# Fitting a minibinder to a DUF2268 domain

How does a helix settle onto a surface where oily side chains lie among negative charges? This site on a DUF2268 domain-containing protein from Bacillaceae mixes leucines and aromatic rings with glutamates, and our 92-residue minibinder must accommodate both. All structures and binding effects here come from prediction, not measurement.

Target: MKVSIAHEYHHSVWTEEYFDPEEPVTVLDNLIFEGKAVMFEKLVYPDYSYIPINRSHILTFWEMIEDDLYKADLERSLEIITGAGNLPYLYGYSEGYKMVESYLNKHPNLTPEEWLGISEDVIFEEGDYLSNY

Starting binder: HHYQFFFGFMLRQLEMAFKKGVDPVLEVLEIIRKKSEVLKDNEELSEDVQESIRSLIELLDEAIEKLSDPDVSDEEVRRYYEEVKEKMEKLI

The predicted pose of the binder on its target:
Amino acid sequence: MKVSIAHEYHHSVWTEEYFDPEEPVTVLDNLIFEGKAVMFEKLVYPDYSYIPINRSHILTFWEMIEDDLYKADLERSLEIITGAGNLPYLYGYSEGYKMVESYLNKHPNLTPEEWLGISEDVIFEEGDYLSNY
Amino acid sequence: HHYQFFFGFMLRQLEMAFKKGVDPVLEVLEIIRKKSEVLKDNEELSEDVQESIRSLIELLDEAIEKLSDPDVSDEEVRRYYEEVKEKMEKLI
Repeated sequence: MKVSIAHEYHHSVWTEEYFDPEEPVTVLDNLIFEGKAVMFEKLVYPDYSYIPINRSHILTFWEMIEDDLYKADLERSLEIITGAGNLPYLYGYSEGYKMVESYLNKHPNLTPEEWLGISEDVIFEEGDYLSNY
Repeated sequence: HHYQFFFGFMLRQLEMAFKKGVDPVLEVLEIIRKKSEVLKDNEELSEDVQESIRSLIELLDEAIEKLSDPDVSDEEVRRYYEEVKEKMEKLI
């Protein structure tokens, strides 16, 4: 599917240009990594939505994952991204997208090439995403 | 549809792991193998998807065995990486 190809292209460019194999990859890194890819897909294919974005900020779900954000834990990242257990379907994709969106709303003139390389911590902290919880 | 997000996420993890080294690749392959085993029995998936997952599991078993050998060459690691990646892309 063409949307899937755009998603993979974004990841390939990021991995080649910005990924540091010496640094741990945290849950938060994975959320924003996927959120950037979802944002890029929506910019390339604006009429095609295959990931449900939950516009609500539900504290009880956030509390299930908040303490895990800075853990380097691949299996936990997978659980949060896909929405395993009591989390909503694709919870982490939705949250990651909204984290990127929060940052880009504060920086409306950035191009995809410019925000591709902005670090996950900057996206999360300067986007002020936690203010929703 | 949720199996496609699983394989998509794990493909990206495999790509990052390949840049780190063989042990991270093995970790990712084992997670893919573990979850694929559950998915292959999911009767909500079409038979074609279940067959593709079974084919992937066979490759994963071979790849995990070969890459666990401390004498594995860099060329062999790349070959298995590319074969697994190709099969996973068909599931996305």

Each step makes replacements in the reference, the best design so far.

## Step 1: Q13E

Binder Q13 hydrogen-bonds to target N30 and touches L74. With Q to E at position 13, the binder is predicted to engage less tightly than the reference. Both contacts survive, so the cost may come from adding negative charge near an acidic surface.

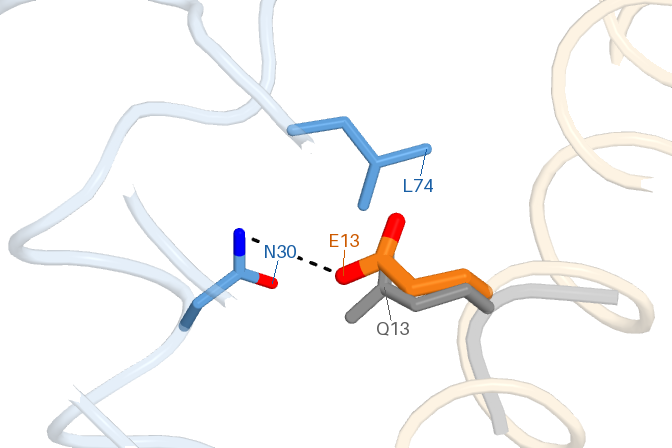
Q13E beside target N30 and L74, with the old side chain gray, the new one orange and target residues blue. Throughout, dashed lines are the polar contacts of just the one model drawn; the text counts only contacts that most of the models share.

## Step 2: R12K

Binder R12 forms salt bridges with target E8 and E34, hydrogen-bonds to H7, H11 and Y93, and touches F33. R to K at position 12 is probably neutral for predicted binding. Lysine touches target H11 and F33 and hydrogen-bonds to S12, suggesting that arginine's polar network is dispensable.

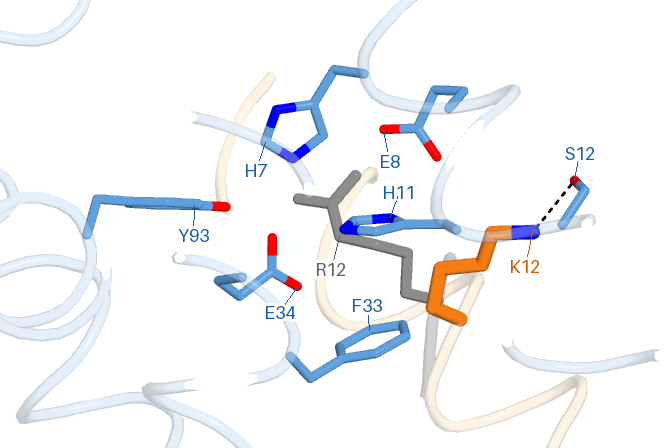
R12K with target E8, H11, S12, F33 and E34.

## Step 3: F9I

Binder F9 nestles among target N30, E34, L74, S77, L78 and I81. With F to I at position 9, binding is expected to weaken. Isoleucine keeps L78 and I81 and reaches Y93 but loses the rest, probably because it cannot fill the ring's space.

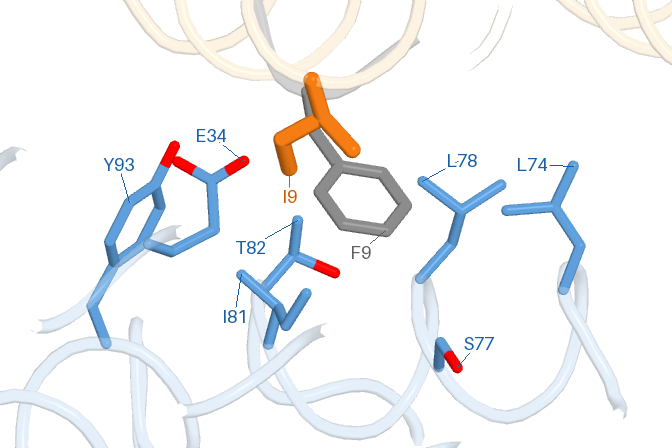
F9I among target L74, L78, I81 and Y93.

## Step 4: F6W

Binder F6 rests on target L78. With F to W at position 6, the modelled interaction weakens. The larger ring touches the same leucine, and the contacts do not explain the loss.

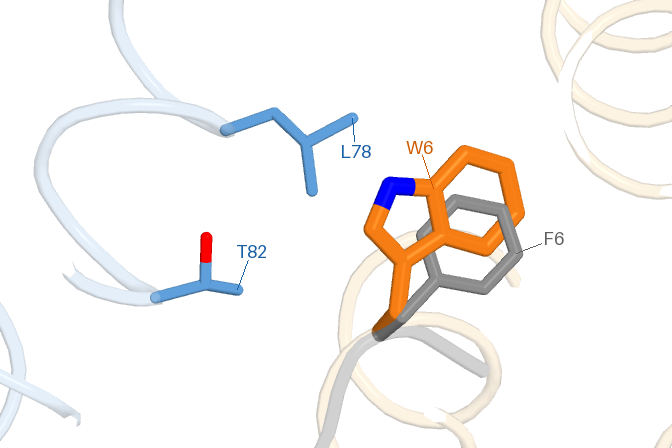
F6W beside target L78 and T82.

## Step 5: F9Y, L11Q, I31Y, K34R

The replacements are F to Y at position 9, L to Q at 11, I to Y at 31 and K to R at 34. Binder F9 occupies its pocket, L11 grazes target E8, I31 touches L74 and E75, and K34 pairs with E75.

Predicted binding is far weaker than the reference's. Binder Y9 hydrogen-bonds to the backbone of target L74 but loses N30 and E34. Y31 adds target L78, while R34 drops the salt bridge. No single replacement can be blamed.

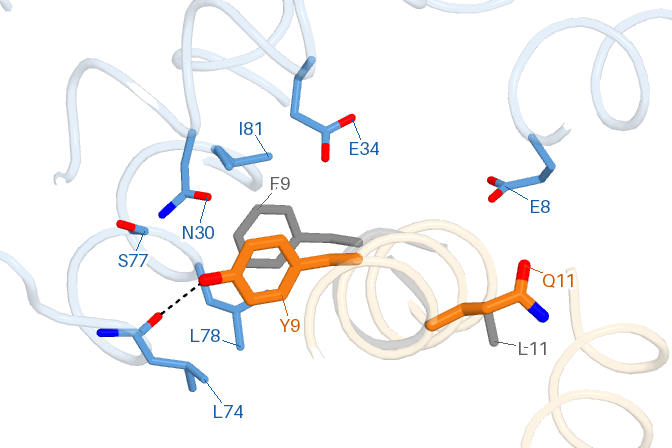
F9Y and L11Q with target E8, N30, E34 and L74.

## Step 6: H2L, I92Q

This step changes H to L at position 2, which touches target Y89, and I to Q at 92, which skims S4 and E8. The prediction is a better binder, and it becomes the reference.

Binder L2 spans target T82 and Y89, while Q92 settles against E8. Either could supply the gain. In this model, binder R12 lies against target H11 and F33 without its earlier polar network.

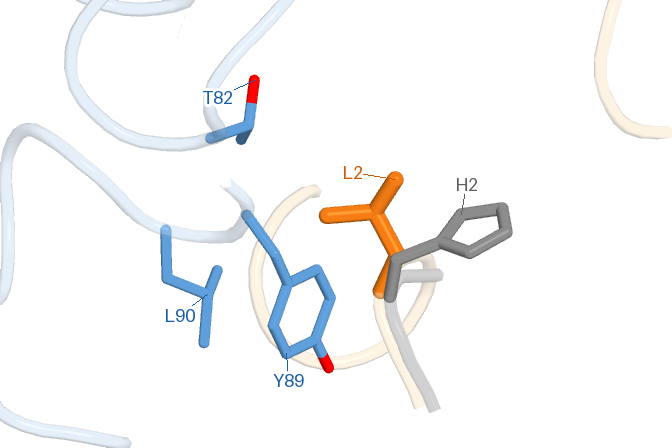
H2L beside target T82, Y89 and L90.

## Step 7: F9R, R12A, K19F, Q92H

Here we have F to R at position 9, R to A at 12, K to F at 19 and Q to H at 92. Besides the contacts just described, binder K19 touches target T15 and F19 and forms a salt bridge with E16.

Binding is expected to weaken sharply, and no reliable bound arrangement emerges. Charge in the pocket at binder position 9 is one plausible cause among several.

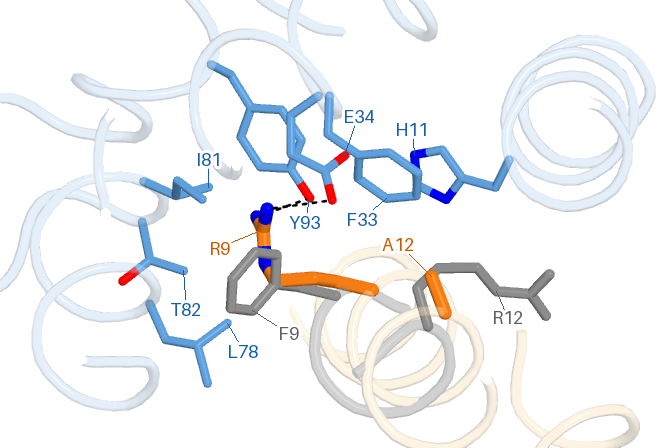
F9R and R12A with target H11, F33, L78 and I81.

## Step 8: K34Q

Binder K34 pairs with target E75. With K to Q at position 34, the modelled interaction is preserved. Glutamine only brushes E75, so this salt bridge seems to contribute little.

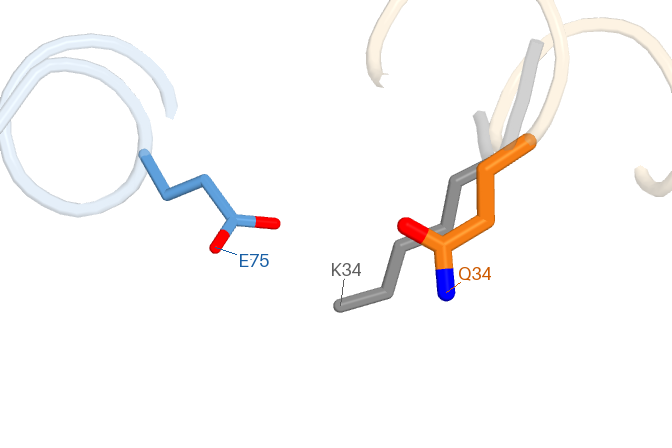
K34Q beside target E75.

## Step 9: R12F

Binder R12 lies against target H11 and F33. With R to F at position 12, the binder is predicted to engage more tightly, and this becomes the reference. Phenylalanine keeps both neighbours and adds target W14. A ring probably suits this aromatic cluster better than a flexible, charged chain.

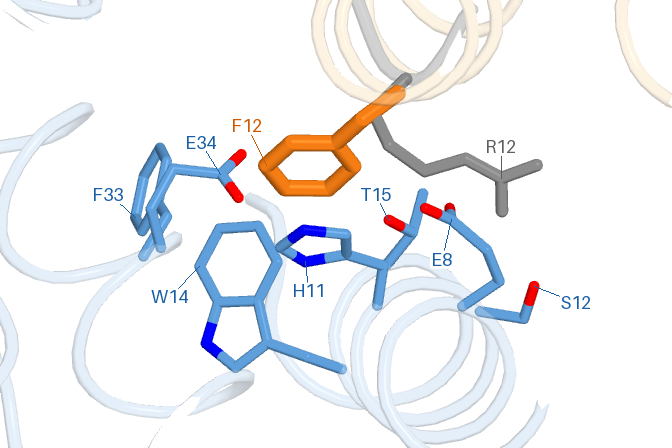
F replacing R12, near target H11, W14 and F33.

## Step 10: L2M, F9L, F12I, Q92E

The replacements are L to M at position 2, F to L at 9, F to I at 12 and Q to E at 92. The old residues meet target T82 and Y89, the pocket, the aromatic cluster and E8, respectively.

The predicted result is a far worse binder. M2 keeps its partners, but L9 loses target N30, L74 and S77, I12 loses W14, and E92 brings like charge near E8. These apparent costs cannot be separated.

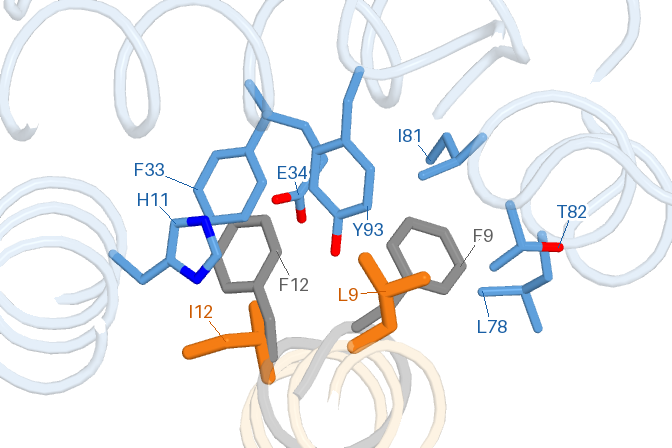
F9L and F12I with target H11, F33, L78 and I81.

## Step 11: K35Y, Q50R

This step changes K to Y at position 35, which touches target L78, and Q to R at 50, which has no lasting target contact. Predicted binding stays about the same, so neither is kept. Binder Y35 retains L78 and hydrogen-bonds to E75, without evident benefit, and R50 stays clear of the target.

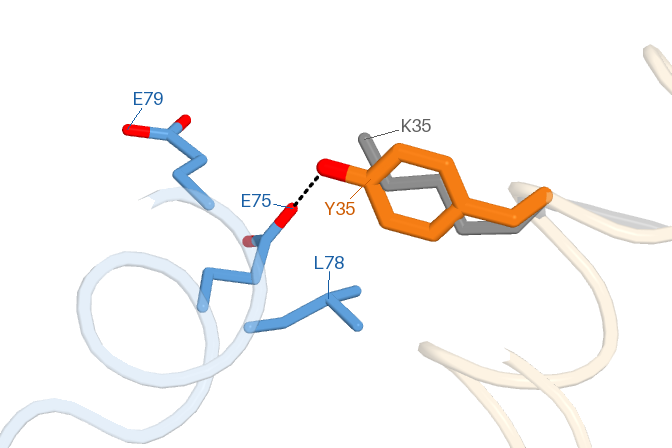
K35Y beside target E75, L78 and E79.

## Step 12: F9H

Binder F9 fills the pocket lined by target L74, L78 and I81. With F to H at position 9, the modelled interaction weakens greatly. Histidine hydrogen-bonds to target E34 but loses L74 and S77. A smaller, polar ring seems a poor substitute for hydrophobic packing.

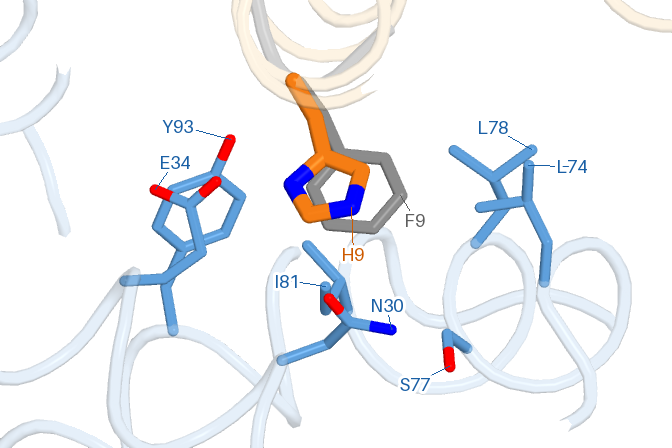
F9H among target E34, L74, S77 and L78.

## Step 13: E15A

Binder E15 grazes target S12 and T15. With E to A at position 15, predicted binding roughly matches the reference. Alanine makes no lasting contact, which suggests a peripheral position.

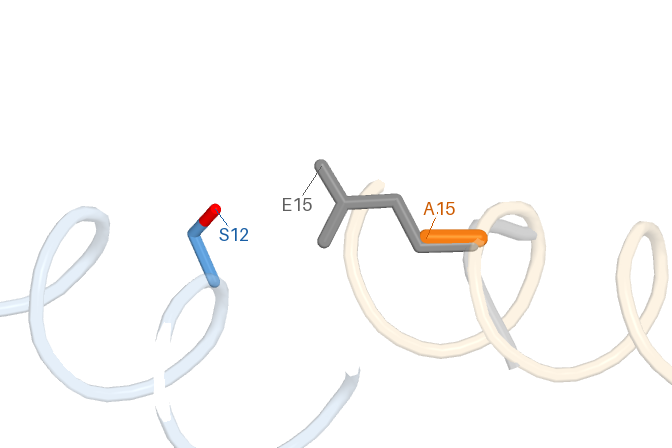
E15A near target S12.

## Step 14: F12D, Q13E, K19D, I31V

The replacements are F to D at position 12, Q to E at 13, K to D at 19 and I to V at 31. The old residues meet the target's aromatic cluster, N30, E16, and L74 with E75, respectively.

The prediction is a far worse binder, with no dependable placement on the target. The added acids may be repelled by target glutamates, though only Q13E has been tried alone.

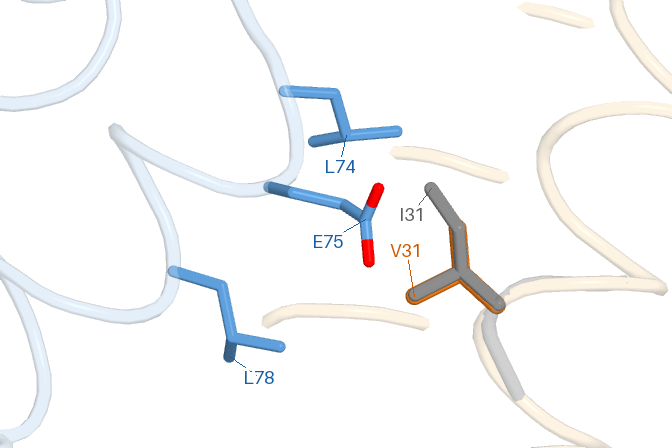
I31V near target L74, E75 and L78, with the variant overlaid on the earlier design's pose.

## Step 15: H1S, M16L, V28T, K35Y

Here we have H to S at position 1, M to L at 16, V to T at 28 and K to Y at 35. Binder H1 skims target Y89, M16 touches F19 and F33, V28 grazes L74, and K35 touches L78.

Binding is expected to strengthen, and this becomes the reference. Binder L16 adds target T15, T28 settles on L74, and Y35 hydrogen-bonds to E75. Binder M10 also reaches L74, while Q92 leaves E8. Broader packing may explain the gain, but the credit belongs to the set.

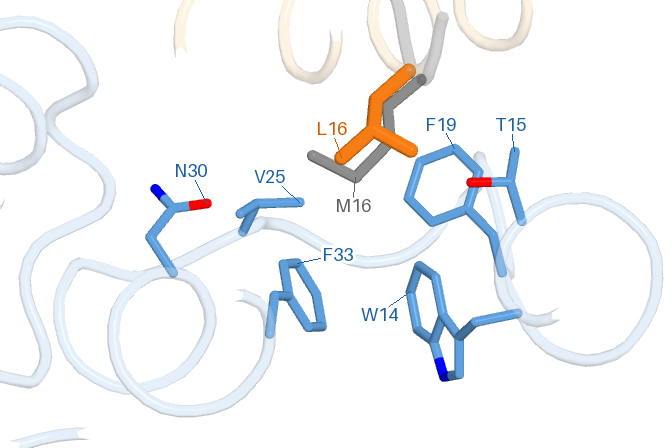
M16L among target T15, F19 and F33.

## Step 16: F9L, E27P

This step changes F to L at position 9, in the pocket, and E to P at 27, which has no lasting target contact. The modelled interaction weakens greatly. Binder L9 loses target N30, L74 and S77, and binder F6, M10 and T28 also lose contacts. An underfilled pocket could be responsible, as could proline disturbing the binder's second helix.

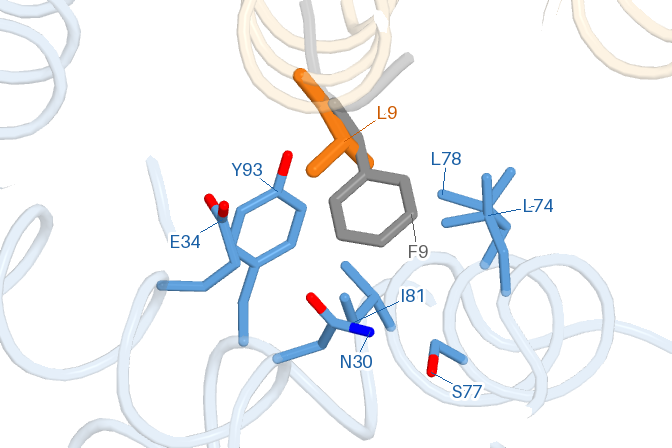
F9L among target N30, L74, S77 and L78.

## Step 17: L2K

Binder L2 touches target T82 and Y89. With L to K at position 2, the binder is predicted to engage about as tightly as the reference, which stays unchanged. Lysine keeps both contacts, probably through its hydrocarbon stem, and hydrogen-bonds to the backbone of target G83.

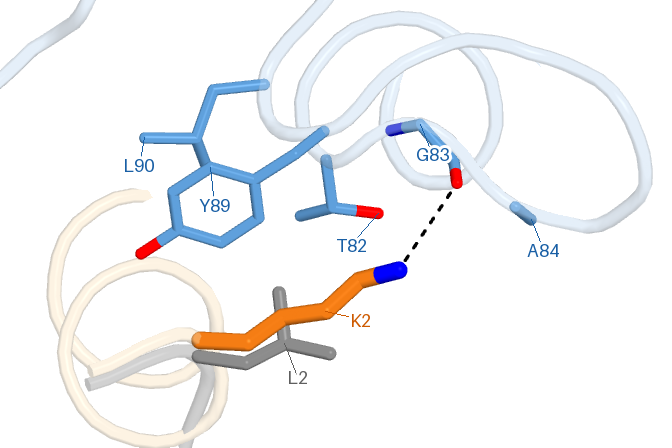
L2K beside target T82, G83 and Y89.

## What this target wants

The best design comes from step 15 and carries H1S, H2L, R12F, M16L, V28T, K35Y and I92Q. It is predicted to bind far better than the start, with a confidently modelled interface.

Final binder: SLYQFFFGFMLFQLELAFKKGVDPVLETLEIIRKYSEVLKDNEELSEDVQESIRSLIELLDEAIEKLSDPDVSDEEVRRYYEEVKEKMEKLQ

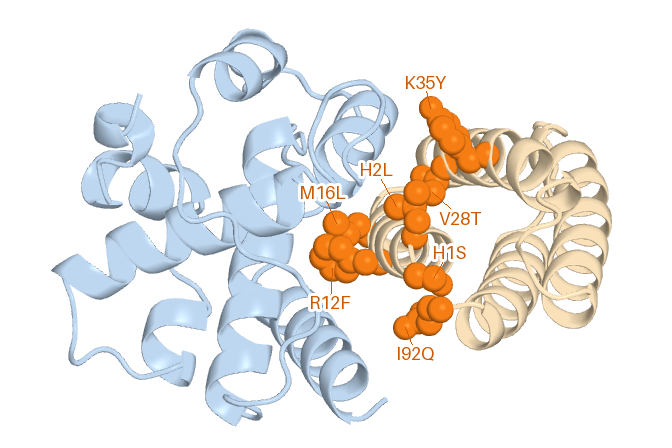
The final complex, with the target pale blue, the binder pale orange and side chains that differ from the start as orange spheres.

The predictions favor a largely hydrophobic face on the binder's first helix. Position 9 wants phenylalanine among target L74, L78 and I81, as every variant replacing it fares worse. Position 12 favors phenylalanine against target H11, W14 and F33. Position 6 prefers phenylalanine to tryptophan, and position 13 prefers neutral glutamine to glutamate.

Around this core, binder F5 meets target I51, L90 and Y93, L16 meets F19 and F33, and K19 pairs with E16, though none is tested alone. The second helix covers target L74, E75 and L78. Binder positions 2, 15 and 34 tolerate the single replacements tried.

The predictions argue against shrinking the ring at position 9, making it polar, or adding acids to the binding face. They also give little reason to trade close packing for an extra hydrogen bond or salt bridge.